Researcher: What is the target, and where does the binder sit on it?

Modeller: It is the sulfur reduction protein DsrE from Pseudomonadota, possibly just one domain of it. A nanobody is modelled against a site made of helices and strands, where hydrophobic side chains lie beside charged ones. Every structure and binding outcome here is a computer prediction, not a measurement.

Researcher: The target sequence is: MRLCLLINPTDHWQHAVKYAHQLAMATEDKHQLIGVFFYGTAANIITDSQEQSKWQSLAKTPLYICRTMMDDFKLSDESLEQAFTVIGMAPWIGLMEQADRIVEII

Our first working design is: QVQLVETGGGLVQAGGSLRLSCAASGNIFGIRTMGWYRQAPGKQRELVAAIFSNGNTDYADSVQGRFTISRDNAKNAVYLQMNSLTPEDTAVYFCNAIILSSSSGGELEFYWGQGTQVTVSS

Structure prediction before any mutation:
């Protein structure tokens, strides 16, 4: 099953991101994670090197940060680790269309 | 279930304008994105424009500056204003949406409309 995780926090972004990481680790060998999308305030992971390092253990899973959210929050990708890719909305929607399931984490 | 219904297609001369509308109806618990795709004869379907729940937009390079996507959250509707049309814009235009499904407790569903024909004559 091709699975996308969309991280779209409604409160503290760190809680949603940490939960999503646990979920991704638990599902990685059972399903194909075709993408983990850091949307909304989850884009702030770009400023948190410790959290980025935790996600590097999922090196086979594509990790995407929303370009639109980066621009909205005026975030820089200068400290972004290579495991993460910044993508625009068009390719983002295209990847989500390819998924069998899209799980939103709030 | 959710249904997407497109309106506003038709025949227009080059240089003209059209406004497409798409309304979502049914059991809607949240709309994350709405957008427009198009498919010309013999070509792959391509994204034209998208709008996210926070109002951010994205456009295909070929329509940037000519097309404007907008939404009306009260009506669960999205619009595509198409100006300065050329024959290369001739296609079937499809509305799409990514919508929160209550049955999944956190799952999103991808919906398509039936399409509306846009024909631009020279």
């Amino acid at each position: 099953m091709r699975l996308c995780l969309l991280i779209n926090p409604t409160d503290h972004w760190q809680h949603a991101v940490k939960y999503a990481h646990q979920l991704a680790m638990a599902t990685e060998d059972k399903h194909q994670l075709i993408g983990v999308f850091f949307y909304g305030t989850a884009a702030n992971i770009i400023t948190d090197s410790q959290e980025q390092s935790k996600w590097q253990s999922l090196a086979k899973t594509p990790l995407y940060i929303c370009r639109t959210m980066m621009d909205d929050f005026k975030l820089s990708d200068e400290s972004l680790e290579q495991a993460f890719t910044v993508i625009g909305m068009a390719p983002w929607i295209g990847l989500m269309e390819q998924a069998d399931r899209i799980v939103e984490i709030i | 279930q959710v249904q997407l219904v497109e309106t506003g297609g038709g025949l227009v001369q080059a240089g003209g304008s059209l406004r497409l509308s798409c309304a979502a109806s049914g059991n809607i618990f949240g709309i994350r994105t709405m957008g427009w795709y198009r498919q010309a004869p013999g070509k792959q379907r391509e994204l034209v424009a998208a709008i996210f729940s926070n109002g951010n937009t994205d456009y295909a390079d070929s329509v940037q500056g000519r097309f404007t996507i907008s939404r009306d959250n009260a009506k669960n509707a999205v619009y595509l204003q198409m100006n300065s049309l050329t024959p290369e814009d001739t296609a079937v235009y499809f509305c799409n949406a990514i919508i929160l499904s209550s049955s999944s407790g956190g799952e999103l569903e991808f919906y398509w409309g039936q399409g509306t024909q846009v024909t631009v004559s020279s």

Numbering runs sequentially along each chain, with no antibody scheme. What happens when the binder has lysine in place of Arg32, glycine in place of Ser53 and threonine in place of Leu108?

Modeller: Predicted binding is reduced. In the working design, Arg32 in CDR1 forms a salt bridge with the target's Glu104, and Ser53 in CDR2 only grazes its Tyr39. Leu108 in CDR3 lies against the target's Ile102 and Glu104, with a backbone hydrogen bond to Ile102. The variant has no reliable placement, and no single mutation can be blamed.

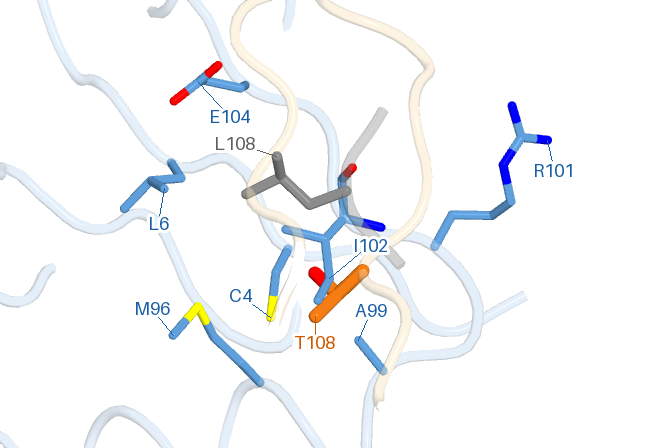
Threonine in place of Leu108, overlaid on the earlier pose near the target's Leu6, Ile102 and Glu104, with the old side chain gray, the new one orange and target residues blue. Only one of the repeated predictions is pictured each time, with dashes for its possible hydrogen bonds; the description keeps to bonds found in a majority of the models.

Researcher: What about isoleucine in place of Phe52, arginine in place of Leu100 and lysine in place of Leu108?

Modeller: That gives a predicted loss, with an uncertain pose. Phe52 in CDR2 rests on the target's Tyr39, Met89 and Trp92, while Leu100 in CDR3 just brushes its Glu104. Removing an aromatic ring and putting a charge beside the target's Ile102 could each be costly.

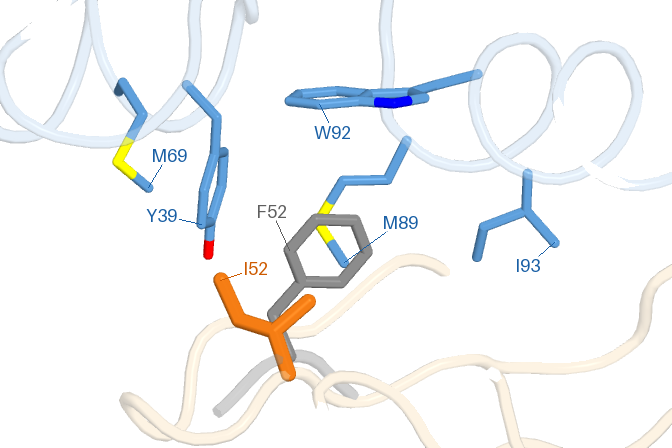
Isoleucine in place of Phe52, overlaid on the earlier pose by the target's Tyr39, Met89 and Trp92.

Researcher: And isoleucine in place of Leu108, alone?

Modeller: Predicted binding falls, and the nanobody has no dependable position. Isoleucine is as hydrophobic as leucine but branches nearer the backbone, so the fit against the target's Ile102 and Glu104 may depend on shape.

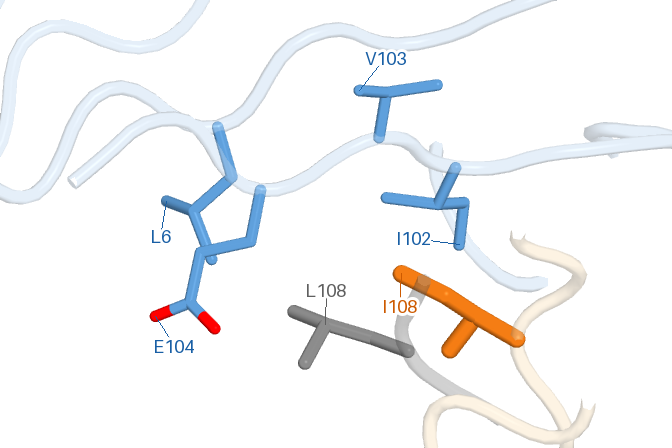
Isoleucine in place of Leu108, with the target's Leu6, Ile102 and Glu104.

Researcher: How about leucine in place of Asp58, tyrosine in place of Leu108 and asparagine in place of Phe110?

Modeller: The result is a predicted loss. Asp58 in CDR2 hydrogen-bonds to the backbone of the target's Met89 and Ala90, which a leucine side chain cannot do. Phe110 in CDR3 covers the target's Ile93 and Glu97, where asparagine offers less nonpolar surface. Either might matter, as might the tyrosine, but no clear pose emerges.

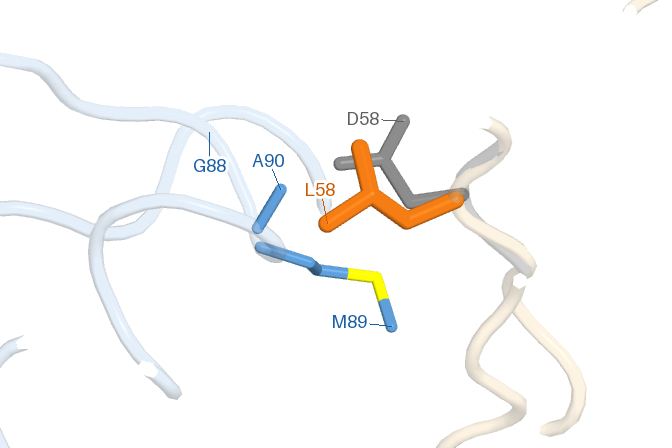
Leucine in place of Asp58, overlaid on the earlier pose beside the target's Met89 and Ala90.

Researcher: Suppose we have isoleucine in place of Arg32, methionine in place of Phe52 and leucine in place of Ile98.

Modeller: Predicted binding is reduced, and the docking is unresolved. Isoleucine cannot form the salt bridge to the target's Glu104, and methionine lacks the ring that meets its Tyr39 and Trp92. Ile98 in CDR3 contacts the target's Met96; the effect of that milder swap cannot be separated out.

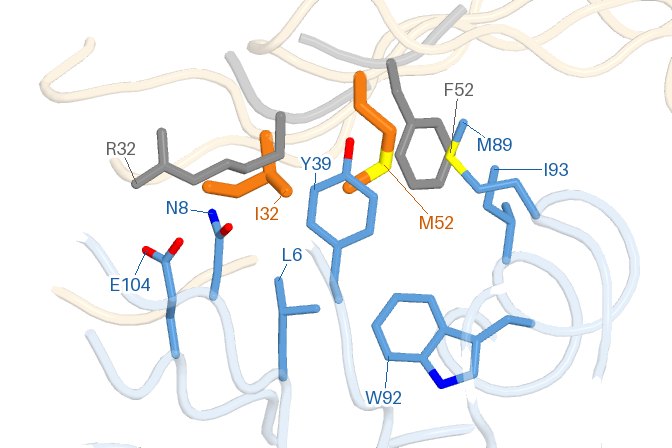
Methionine in place of Phe52 and isoleucine in place of Arg32, with the target's Tyr39, Met89, Trp92 and Glu104.

Researcher: What does lysine in place of Gly106 do?

Modeller: It brings a predicted loss. Gly106 in CDR3 shares a backbone hydrogen bond with the target's Glu104. Lysine could in principle keep that bond, yet the variant finds no convincing pose, so the contacts don't explain the result.

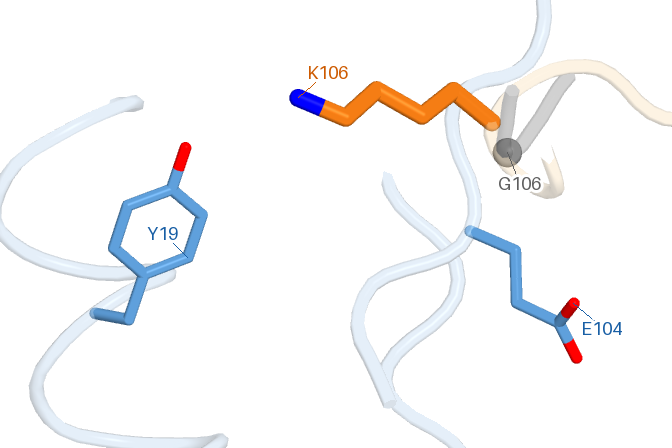
Lysine in place of Gly106, with the target's Tyr19 and Glu104.

Researcher: And tyrosine in place of Leu108 by itself?

Modeller: Predicted binding drops, with no trustworthy placement. A rigid ring may fit poorly where leucine nestles against the target's Ile102 and Glu104.

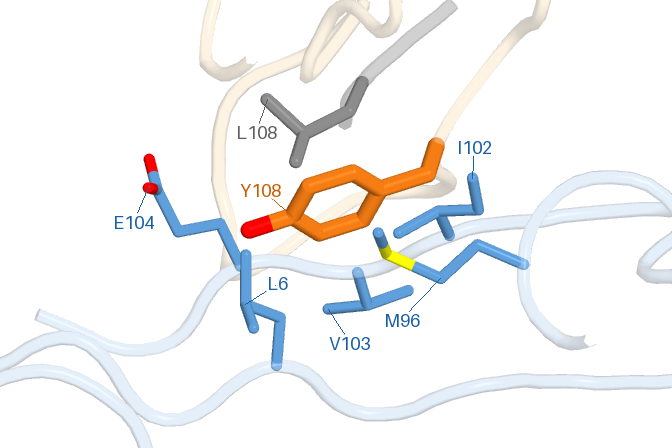
Tyrosine in place of Leu108, overlaid on the earlier pose near the target's Leu6, Ile102 and Glu104.

Researcher: What comes of arginine in place of Asn56?

Modeller: A predicted loss. Asn56 in CDR2 touches the target's Thr68 and hydrogen-bonds to its Asp72. Arginine might seem a natural partner for aspartate, but the pose becomes uncertain, perhaps because the side chain is too long.

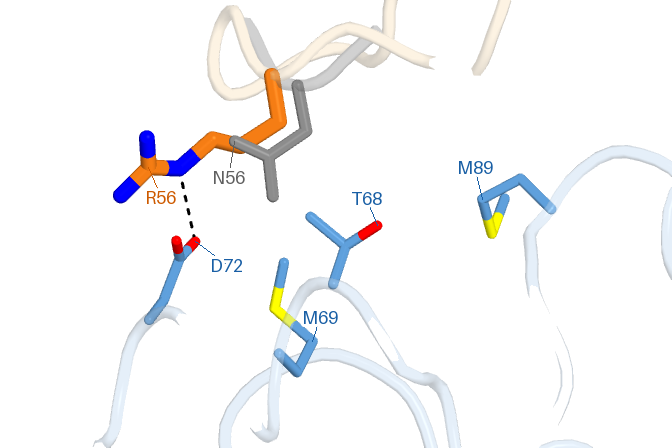
Arginine in place of Asn56, with the target's Thr68, Met69 and Asp72.

Researcher: How does proline in place of Asp58 fare?

Modeller: Predicted binding is reduced, without a settled pose. Proline cannot reproduce the hydrogen bonds to the backbone of the target's Met89 and Ala90, and it may also distort the binder's own backbone.

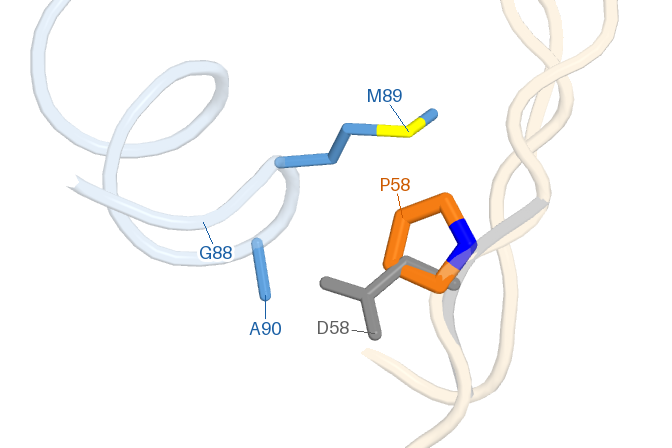
Proline in place of Asp58, overlaid on the earlier pose beside the target's Met89 and Ala90.

Researcher: Consider isoleucine in place of Asn96, arginine in place of Gly106 and aspartate in place of Phe110.

Modeller: Together they give a predicted loss and no reliable pose. Asn96 in CDR3 hardly reaches the target's Ile93, and Gly106 binds through its backbone. Aspartate would put a negative charge by the target's Ile93 and Glu97, a plausible but unproven cause.

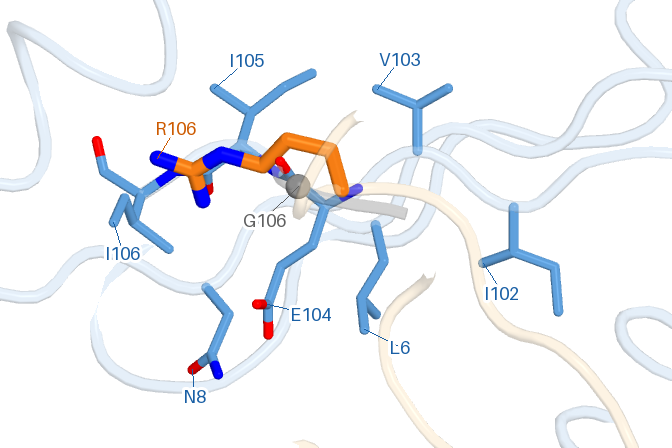
Arginine in place of Gly106, overlaid on the earlier pose along the target's Ile102, Val103 and Glu104.

Researcher: What about alanine in place of Leu108?

Modeller: Predicted binding weakens, and the placement is doubtful. Alanine probably leaves too little side chain against the target's Ile102 and Glu104. Smaller, larger and differently branched residues all fall short here, suggesting a close fit for leucine. The starting sequence remains the working design.

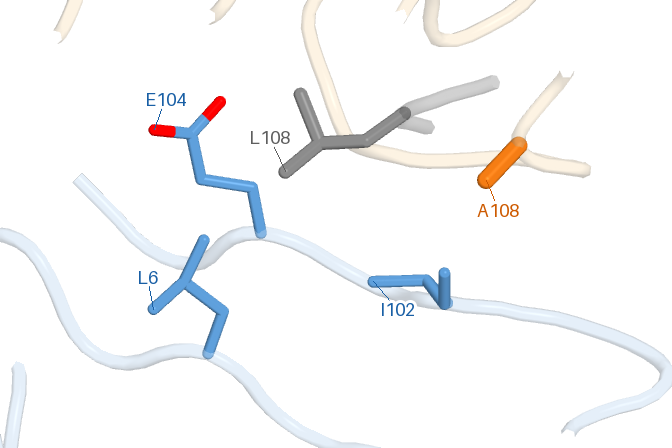
Alanine in place of Leu108, with the target's Leu6, Ile102 and Glu104.

Researcher: And serine in place of Asn56?

Modeller: Predicted binding is greatly improved, and this variant becomes the working design. Serine keeps the hydrogen bond to the target's Asp72 and gives up the contact with its Thr68. A shorter donor may let CDR2 settle more comfortably, though the contacts alone don't account for so large a gain.

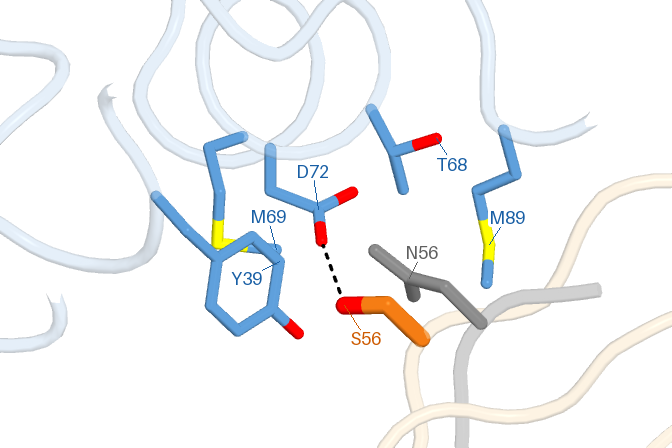
Serine in place of Asn56, with the target's Thr68, Met69 and Asp72.

Researcher: On that design, what about isoleucine in place of Arg32, tryptophan in place of Phe52 and methionine in place of Leu108?

Modeller: The predicted loss is large, and no firm pose remains. The salt bridge to the target's Glu104 is no longer possible, tryptophan may crowd its Tyr39 and Met89, and methionine changes the shape presented to its Ile102. Their separate effects are unknown.

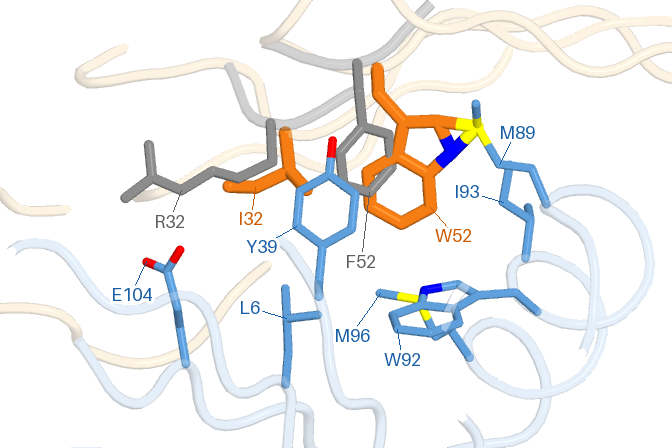
Tryptophan in place of Phe52 and isoleucine in place of Arg32, with the target's Tyr39, Met89 and Glu104.

Researcher: What does leucine in place of Ser56 do?

Modeller: Predicted binding is sharply reduced. Leucine presses against the target's Thr68, Met69 and Asp72, but loses the hydrogen bond to Asp72. Extra contact apparently cannot compensate for putting a hydrocarbon beside a carboxylate. Taken with the arginine and asparagine results, this points to a small polar residue.

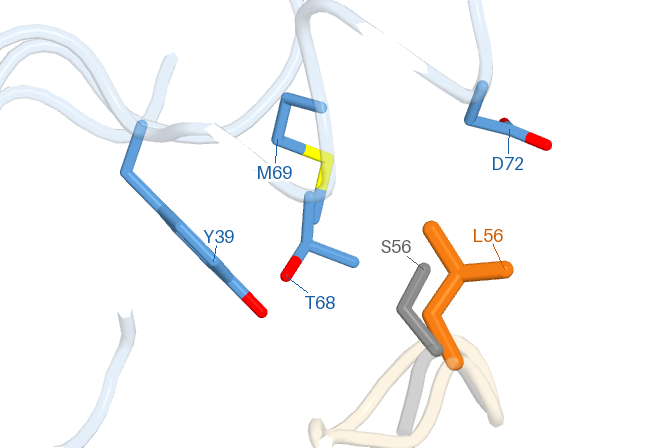
Leucine in place of Ser56, with the target's Thr68, Met69 and Asp72.

Researcher: How about arginine in place of Phe52, threonine in place of Asp58 and tyrosine in place of Phe110?

Modeller: That is a large predicted loss, with an unresolved pose. In the working design, Phe52 meets the target's Tyr39 and Met89, Asp58 bonds to its Met89 backbone, and Phe110 lies over its Ile93, Met96 and Glu97. Adding a charge and a hydroxyl at largely nonpolar contacts may be unfavorable, but no mutation is isolated.

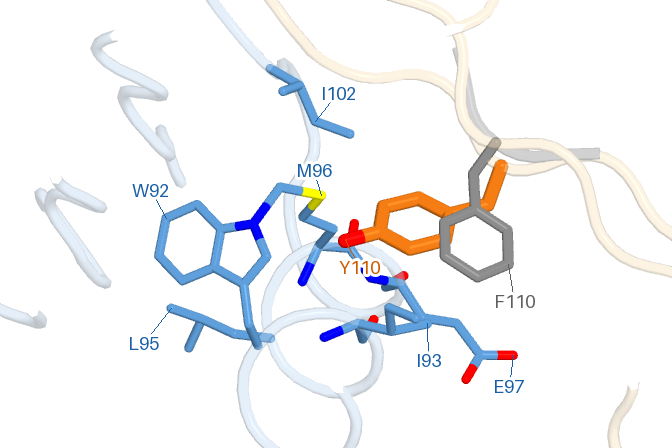
Tyrosine in place of Phe110, overlaid on the earlier pose by the target's Ile93, Met96 and Glu97.

Researcher: And leucine in place of Ile98, arginine in place of Gly106 and leucine in place of Phe110?

Modeller: Predicted binding is much improved, and all three are carried forward. Leu98 leaves the target's Met96 and only skims its Leu6, Trp92 and Ile102. Arg106 retains the backbone bond to the target's Glu104, while Leu110 keeps contact with its Ile93 and Glu97 but not Met96.

Elsewhere, the binder's Arg32 gains a backbone hydrogen bond to the target's Tyr39, and Thr33 now rests on that same tyrosine. The binder's Tyr37 reaches the target's Ala90, while Asp58 lets go of its Met89. This suggests the nanobody reseats itself. No one mutation earns the credit, and Leu98 and Arg106 each also appear in a losing combination.

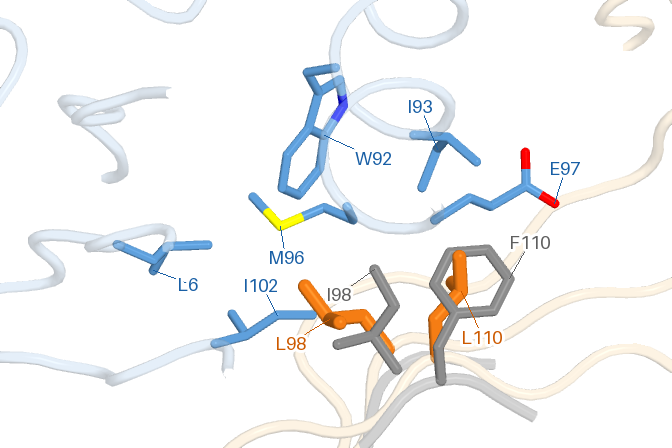
Leucine in place of both Phe110 and Ile98, with the target's Trp92, Ile93, Met96, Glu97 and Ile102.

Researcher: Which design is best overall?

Modeller: The one carrying Ser56, Leu98, Arg106 and Leu110. Its modelled interface is confident, and its predicted binding is far better than at the start.

Its sequence is: QVQLVETGGGLVQAGGSLRLSCAASGNIFGIRTMGWYRQAPGKQRELVAAIFSNGSTDYADSVQGRFTISRDNAKNAVYLQMNSLTPEDTAVYFCNALILSSSSGRELELYWGQGTQVTVSS

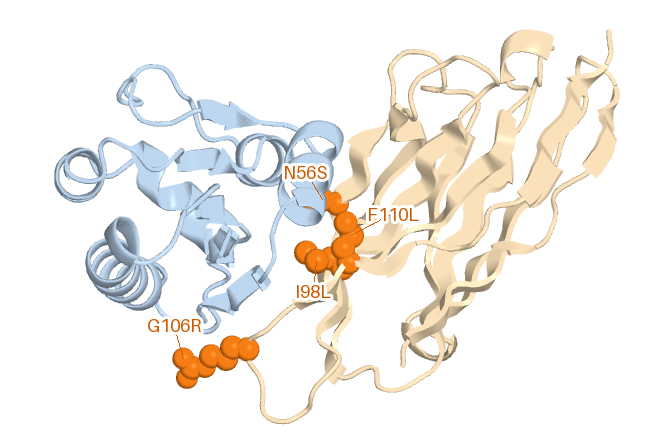
The whole final complex, with the target pale blue, the binder pale orange and side chains that differ from the start as orange spheres.

Researcher: So what does this target want from a binder?

Modeller: The predictions favor a hydrophobic core with polar partners around it. The binder's Thr33 and Phe52 cover the target's Tyr39 and Met89, while Leu110 and the framework's Tyr37 and Trp112 cover its Ile93. The binder's Arg32, Arg45 and Glu107 form salt bridges with the target's Glu104, Glu97 and Arg101, respectively. None of these is tested alone.

CDR3 pairs with the target's strand through backbone bonds from positions 106 and 108. The clearest side-chain preferences are leucine at binder position 108, against the target's Leu6, Ile102 and Glu104, and a small hydrogen-bond donor at 56, facing its Asp72.

The predictions argue against isoleucine, tyrosine or alanine at 108, arginine or leucine at 56, proline at 58, and lysine alone at 106. Replacing Arg32 or Phe52 also looks risky, though that evidence comes only from combined mutations.